# Designing a minibinder against CcmA

The surface this binder covers is a run of strands and loops near the C-terminal end of CcmA, a cell shape determination protein from Desulfuribacillus. It mixes hydrophobic side chains with charged ones and leads into a polar tail.

Target sequence, possibly one domain of the protein: MFKKAAQRVDKVDTVVGPGTEFEGSIKATGIVRIDGKLKGSIETTGDIIIGDQGEVTADVDASNITIAGKIRGNISVKDKTTILQKGVVEGDIDTKSIVIEEGATFKGKCVMGEERKHSSNNQNNQNNKGGKSKAS

Starting binder, 84 residues: QEKEKLPRLEFENYEVAKNPDSARFFVTARIEEEDGEDEFESIMDKKYYQKFLRIVSKAEEFSDEELILKFENLLEESARSQRQ

All structures and outcomes here are computed, so experiments might tell a different story.

Initially, the binder's first strand pairs with the target's backbone, its first helix lies against target Val99, Ile100 and Glu102, and its third strand follows the tail. Each trial alters the incumbent, the best design so far, and is compared with it. Residues belong to the binder unless labelled as the target's.

## Trial 1: Tyr14Asp, Asp35Glu, Ser42Thr

Problem: What happens when an aromatic residue turns acidic, alongside two conservative changes?

Solution: Predicted binding is much weaker. In the incumbent, Tyr14 on the first strand rests against target Lys107, while Asp35 and Ser42 only graze the tail. The variant cannot be placed reliably, so its contacts cannot show which change matters. The starting design stays.

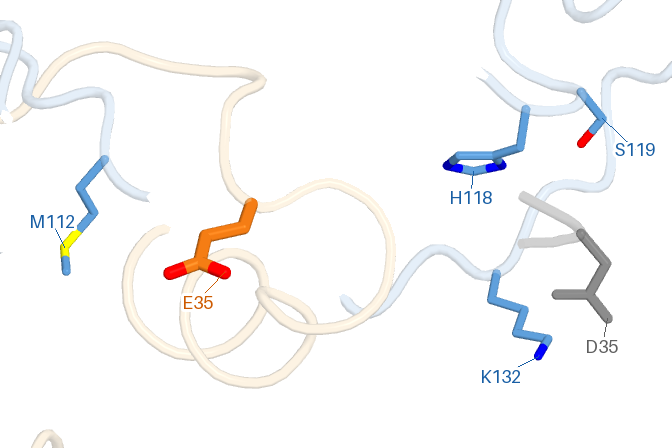
Asp35Glu, laid onto the earlier pose near target Met112, His118, Ser119 and Lys132, with the old side chain gray, the new one orange and target residues blue. The close-ups each come from a single predicted structure, whose polar contacts are dashed; some don't hold up in repeat predictions, and the text doesn't count them.

## Trial 2: Glu33Pro, Asp35Glu, Glu41Gly

Problem: How does the binder respond to changes in the loop and strand facing the tail?

Solution: This combination is expected to reduce affinity sharply and is dropped. Proline cannot keep Glu33's salt bridge to target Lys132. Glu41 meets target Ala135 and pairs with the backbone of target Ser136, and glycine might loosen that strand. With no trustworthy complex, the cause is uncertain.

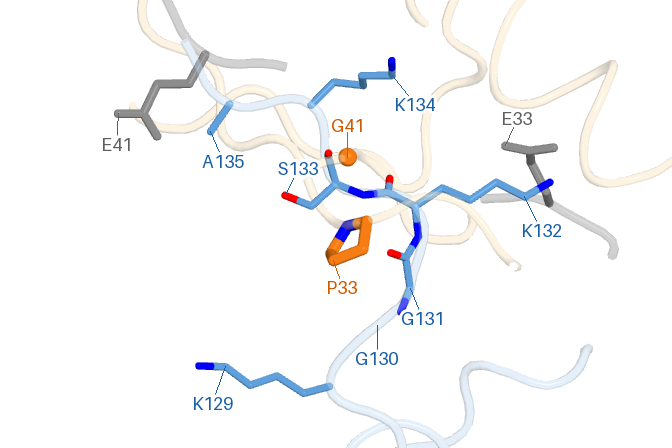
Glu33Pro and Glu41Gly, laid onto the earlier pose beside target Lys129 through Ala135.

## Trial 3: Glu4Leu, Asp64Leu, Glu72Leu

Problem: What follows from replacing three acidic residues with leucine?

Solution: The changes are predicted to impair binding severely and are discarded. On the second helix, Asp64 and Glu72 form salt bridges with target Arg116 and Lys134, respectively, while Glu4 only brushes target Glu115. Leucine cannot pair with a charge, a plausible cost, though no dependable pose emerges to check it.

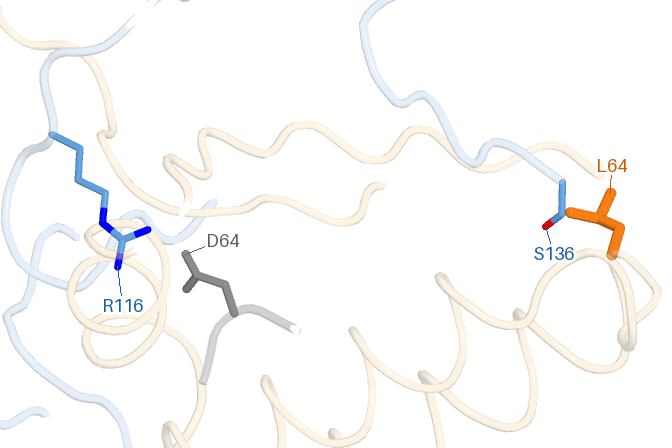
Asp64Leu, laid onto the earlier pose near target Arg116 and Ser136.

## Trial 4: Asp35Glu, Glu41Ile

Problem: What do a longer loop acid and a branched strand residue do?

Solution: Predicted binding is essentially unchanged, and the incumbent stays. Glu35 lacks its predecessor's faint contact with target Lys132. Ile41 pairs with the backbone of target Lys134 instead of target Ser136, suggesting that the tail can settle in more than one way.

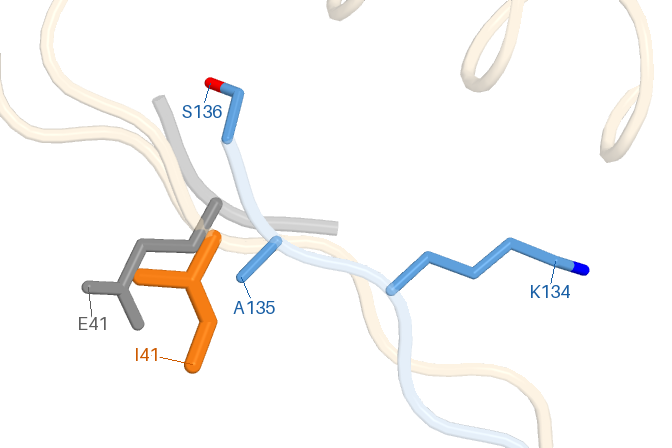
Glu41Ile beside target Lys134, Ala135 and Ser136.

## Trial 5: Leu9Gln, Glu12Thr, Tyr14Trp

Problem: How do three changes along the first strand affect the design?

Solution: Predicted binding is far weaker, so none is kept. Leu9 meets target Met112 through both backbone and side chain, while Glu12 and Tyr14 lie against target Lys109 and Lys107. Polar glutamine may suit methionine poorly, but the variant has no reliable placement and the changes cannot be separated.

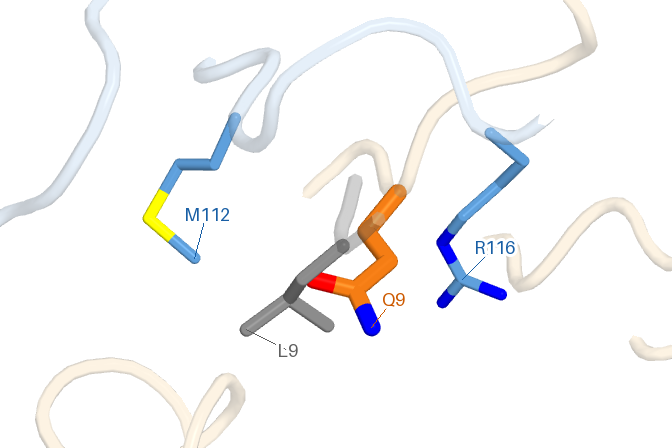
Leu9Gln with target Met112 and Arg116.

## Trial 6: Phe26Trp, Glu33Pro, Asp38Tyr

Problem: What comes of a larger ring in the second strand and two fewer acids near the tail?

Solution: The set is expected to enhance affinity and becomes the incumbent. Glu33 and Asp38 both contact target Lys132 beforehand, yet none of the new residues touches the target consistently. The binder repositions, and Leu6 and Arg8 lose contacts with target Arg116. Separating the two arginines may relieve repulsion, but no single change can be credited.

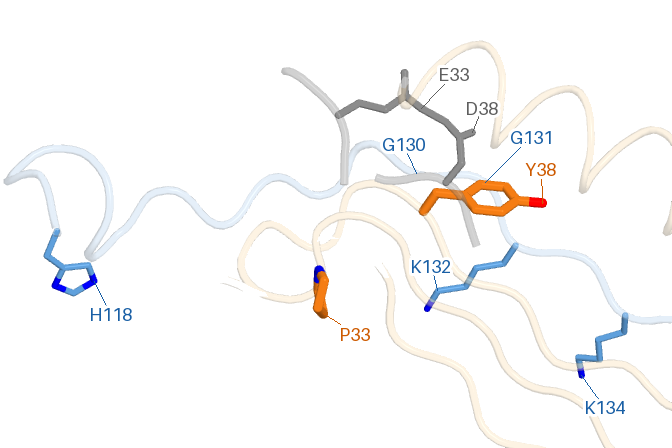
Asp38Tyr and Glu33Pro with target His118, Gly130, Gly131, Lys132 and Lys134.

## Trial 7: Tyr14Asp, Arg24Pro

Problem: What is the effect of aspartate near a target lysine, with proline in the second strand?

Solution: Predicted binding is weaker, and the incumbent remains. Asp14 only grazes target Lys107, where tyrosine makes fuller contact. Position 24 has no lasting target contact either way, though proline could disturb its strand. Bonds gained from Leu6 and Asp64 to target Arg116, and from Glu60 to target Ser97, do not compensate.

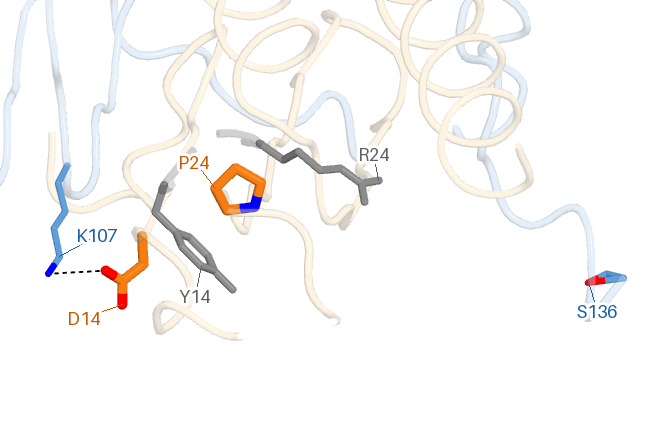
Tyr14Asp and Arg24Pro with target Lys107 and Ser136.

## Trial 8: Asp35Glu, Val56Ile

Problem: What does lengthening one loop residue and one helix residue by a carbon each do?

Solution: The pair is predicted to improve binding and is carried forward. Position 35 stays clear of the target, and Ile56, like valine, only skims target Ile98 and Met112. Pro7 loses contact with target Val111. Isoleucine may fill space better beside this hydrophobic patch, but the contacts do not explain the gain.

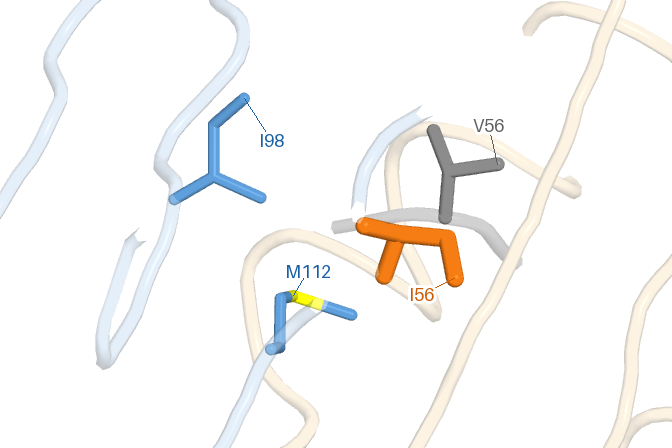
Val56Ile beside target Ile98 and Met112.

## Trial 9: Glu37Ile, Glu41Gly

Problem: How does replacing two glutamates in the third strand play out?

Solution: A large drop in affinity is predicted, so both are rejected. Of the old and new residues, only Glu41 reaches the target, lightly, at target Ser133. The binder moves, and Leu6 loses its backbone bond to target Glu114 despite new contacts nearby. The effect therefore seems indirect.

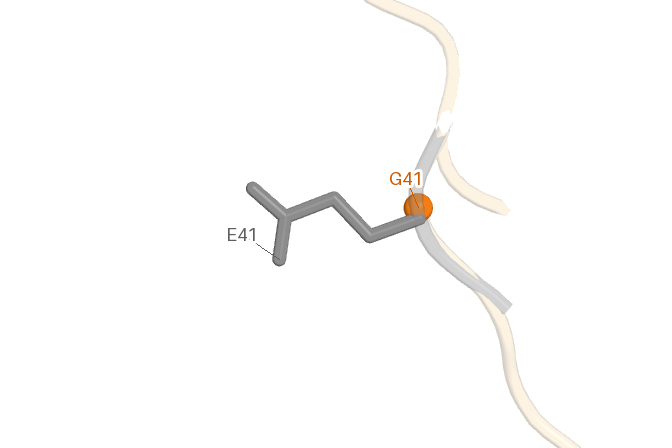
Glu41Gly, with the old binder laid onto the new pose and no target residue close enough to draw.

## Trial 10: Lys3Arg, Leu6Asp, Arg8Glu

Problem: What happens when the start of the first strand becomes more acidic?

Solution: Predicted binding is much weaker, and the incumbent holds. Lys3 brushes target Arg116, while Leu6 and Arg8 bond to the backbones of target Glu114 and Met112. The added acids might be repelled by target Asp94 and Glu114, or aspartate might weaken the strand. Without a credible pose, both ideas are conjecture.

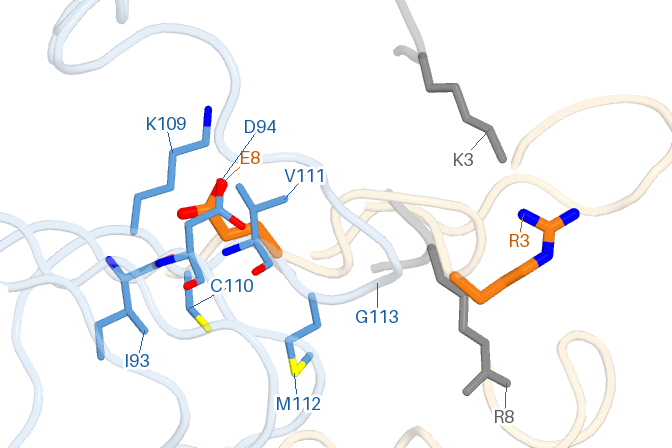
Arg8Glu and Lys3Arg, laid onto the earlier pose near target Ile93, Asp94 and Lys109 through Gly113.

## Trial 11: Leu6Ser, Phe11Trp, Glu41Trp

Problem: What results from a smaller residue at position 6 and tryptophans at 11 and 41?

Solution: These changes are expected to reduce affinity greatly and are not kept. Trp11 retains phenylalanine's contacts with target Phe106 and Cys110 but trades target Met112 for target Ile100. Ser6 bonds to target Arg116 instead of target Glu114, Trp41 makes no stable contact, and Lys5 loses its salt bridge to target Asp94. The larger ring at 11 may displace the strand, though it is not tested alone.

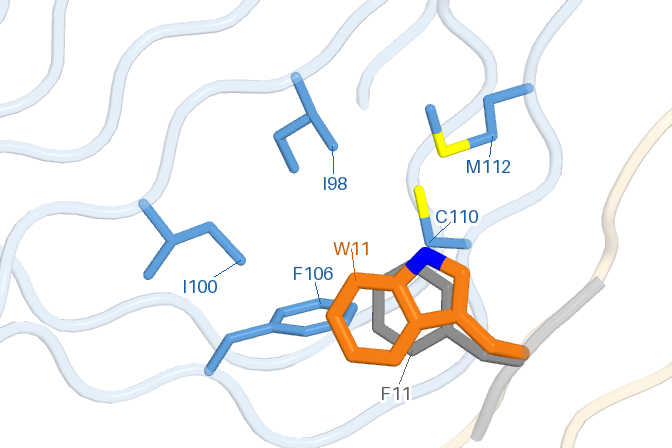
Phe11Trp among target Ile98, Ile100, Phe106, Cys110 and Met112, with the old binder laid onto the new pose.

## Trial 12: Ser42Thr, Gln50Leu

Problem: How do threonine in the third strand and leucine in the first helix fare together?

Solution: Predicted binding is far weaker, and the pair is set aside. Position 42 remains off the target, and position 50 still only grazes target Glu102. Yet the binder shifts, breaking the links from Lys5 to target Asp94 and from Leu6 to target Glu114. Local contacts do not explain that movement.

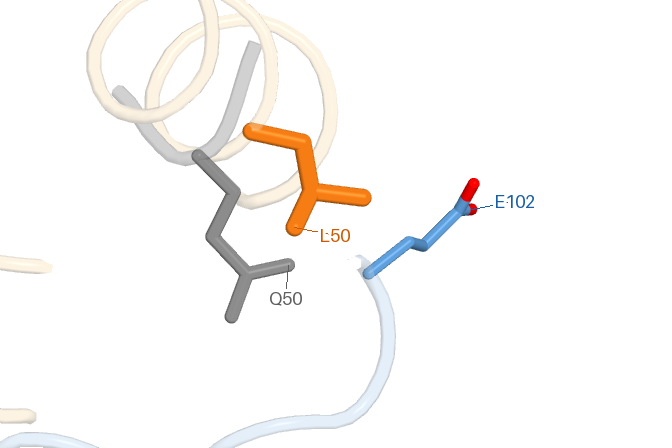
Gln50Leu near target Glu102.

## Trial 13: Ser42Thr, Glu60Arg

Problem: What does the same threonine do alongside a charge reversal in the first helix?

Solution: The combination is predicted to impair binding heavily, leaving the incumbent in place. Arg60 touches target Ser97 as glutamate does, and Thr42 stays away from the target. The binder again moves and loses the same Lys5 and Leu6 links. That makes Ser42Thr a suspect, though it is never tried alone.

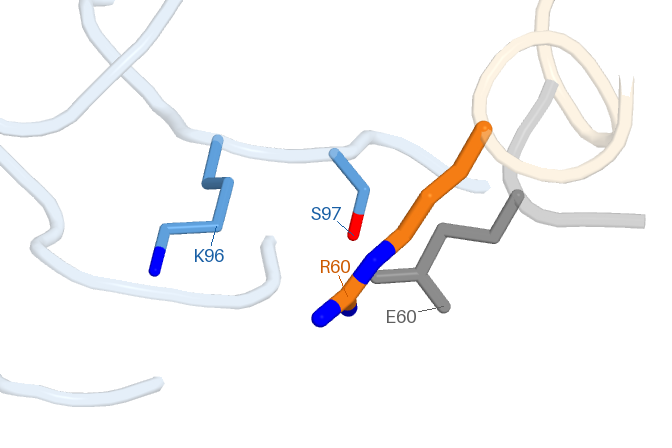
Glu60Arg beside target Lys96 and Ser97.

## Trial 14: Glu10Met, Glu12Asn, Asn13Leu

Problem: What follows when the first strand exchanges two acids for neutral residues and gains a leucine?

Solution: Expected affinity falls steeply, and the variant is dropped. Met10 still meets target Val111 but cannot keep the salt bridge to target Lys109, which Asn12 still touches. Leu13 trades a hydrogen bond to target Phe106 for packing against it. As the binder moves, Phe11 leaves target Met112, Leu6 loses its bond to target Glu114, and Arg8 approaches target Arg116. Lost charge pairing may contribute.

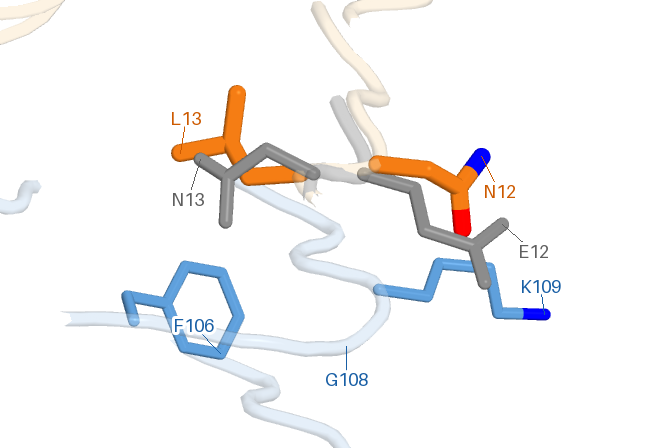
Asn13Leu and Glu12Asn near target Phe106, Gly108 and Lys109, with the old binder laid onto the new pose.

## Trial 15: Asn13Ile, Gln50Leu

Problem: What happens when two amide side chains become hydrophobic?

Solution: Predicted binding is stronger, and this variant becomes the incumbent. Ile13 gives up asparagine's hydrogen bond to the backbone of target Phe106, lies against that residue instead, and keeps the backbone pairing with target Gly108. Leu50 meets target Glu102 more fully than glutamine does. Isoleucine suits both strands and aromatic neighbours, but the credit belongs to the pair. Similar changes accompany predicted losses in trials 12 and 14, so context appears to matter.

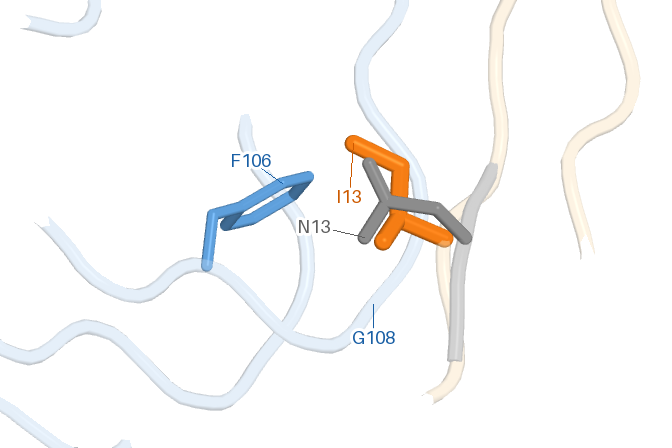
Asn13Ile near target Phe106 and Gly108, with the old binder laid onto the new pose.

## Trial 16: Glu41Gly, Ser57Ala

Problem: What is the effect of trimming side chains in the third strand and first helix?

Solution: Predicted affinity is about level, so the incumbent stays. Ser57 rests on target Val99 and hydrogen-bonds to the backbone of target Ile100, whereas Ala57 only skims target Ile98 and Val99 as the binder resettles. That bond seems dispensable here. Position 41 is off the target throughout, and its glycine, also present in trials 2 and 9, is evidently not always costly.

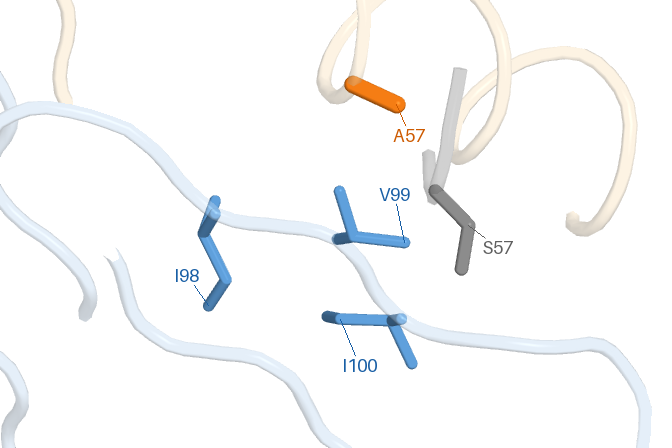
Ser57Ala beside target Ile98, Val99 and Ile100.

## Trial 17: Phe11Arg, Glu41Phe

Problem: What comes of arginine in the first strand and phenylalanine in the third?

Solution: The changes are expected to reduce affinity drastically and are rejected. Phe11 nestles among target Ile98, Phe106, Cys110 and Met112, while Glu41 has no persistent target contact. Placing a charge in that hydrophobic patch is the likelier cause, although the variant yields no reliable complex.

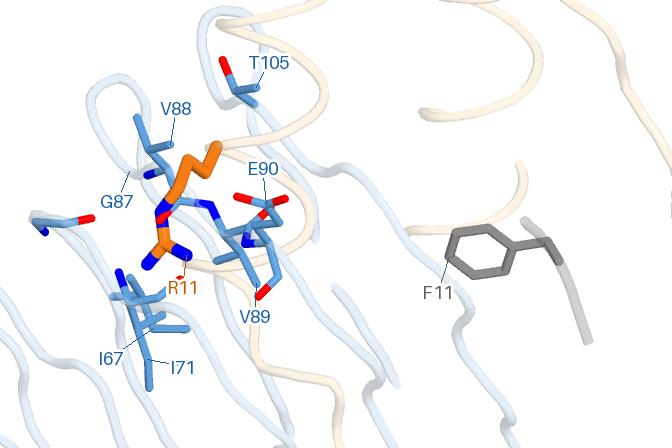
Phe11Arg, laid onto the earlier pose, with target Ile67, Gly69, Ile71, Gly87, Val88, Val89, Glu90 and Thr105.

## The resulting design

The best design comes from trial 15 and carries Asn13Ile, Phe26Trp, Glu33Pro, Asp35Glu, Asp38Tyr, Gln50Leu and Val56Ile. Its predicted binding is far stronger than the starting design's, and its interface is modelled with confidence.

Final sequence: QEKEKLPRLEFEIYEVAKNPDSARFWVTARIEPEEGEYEFESIMDKKYYLKFLRIISKAEEFSDEELILKFENLLEESARSQRQ

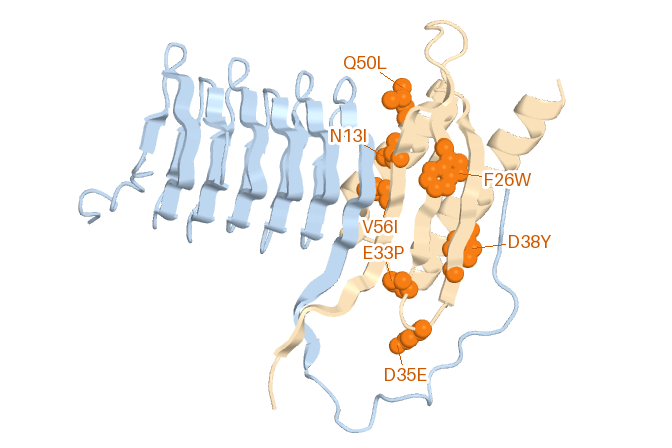
The whole final complex, with the target pale blue, the binder pale orange and side chains that differ from the start as orange spheres.

## What this target wants from a binder

The predictions favor a first strand whose backbone pairs with target Gly108, Cys110, Met112 and Glu114. Its hydrophobic side chains are Phe11 in the central patch, Leu9 against target Met112, Ile13 against target Phe106 and Tyr14 over target Lys107. Complementary charges flank them, with Lys5 meeting target Asp94 and Glu10 meeting target Lys109.

On the first helix, they favor leucines at 50 and 53 against target Glu102 and Ile100, isoleucine at 56, and a small residue at 57. Contacts with the target's far tail are absent from the final interface and appear unnecessary.

The predictions disfavor combinations that put arginine or tryptophan at 11, a polar residue at 9, acids at 6 and 8, aspartate at 14 or threonine at 42, or that strip the acids from 10 and 12. Because every trial combines changes, these preferences for individual positions remain inferences.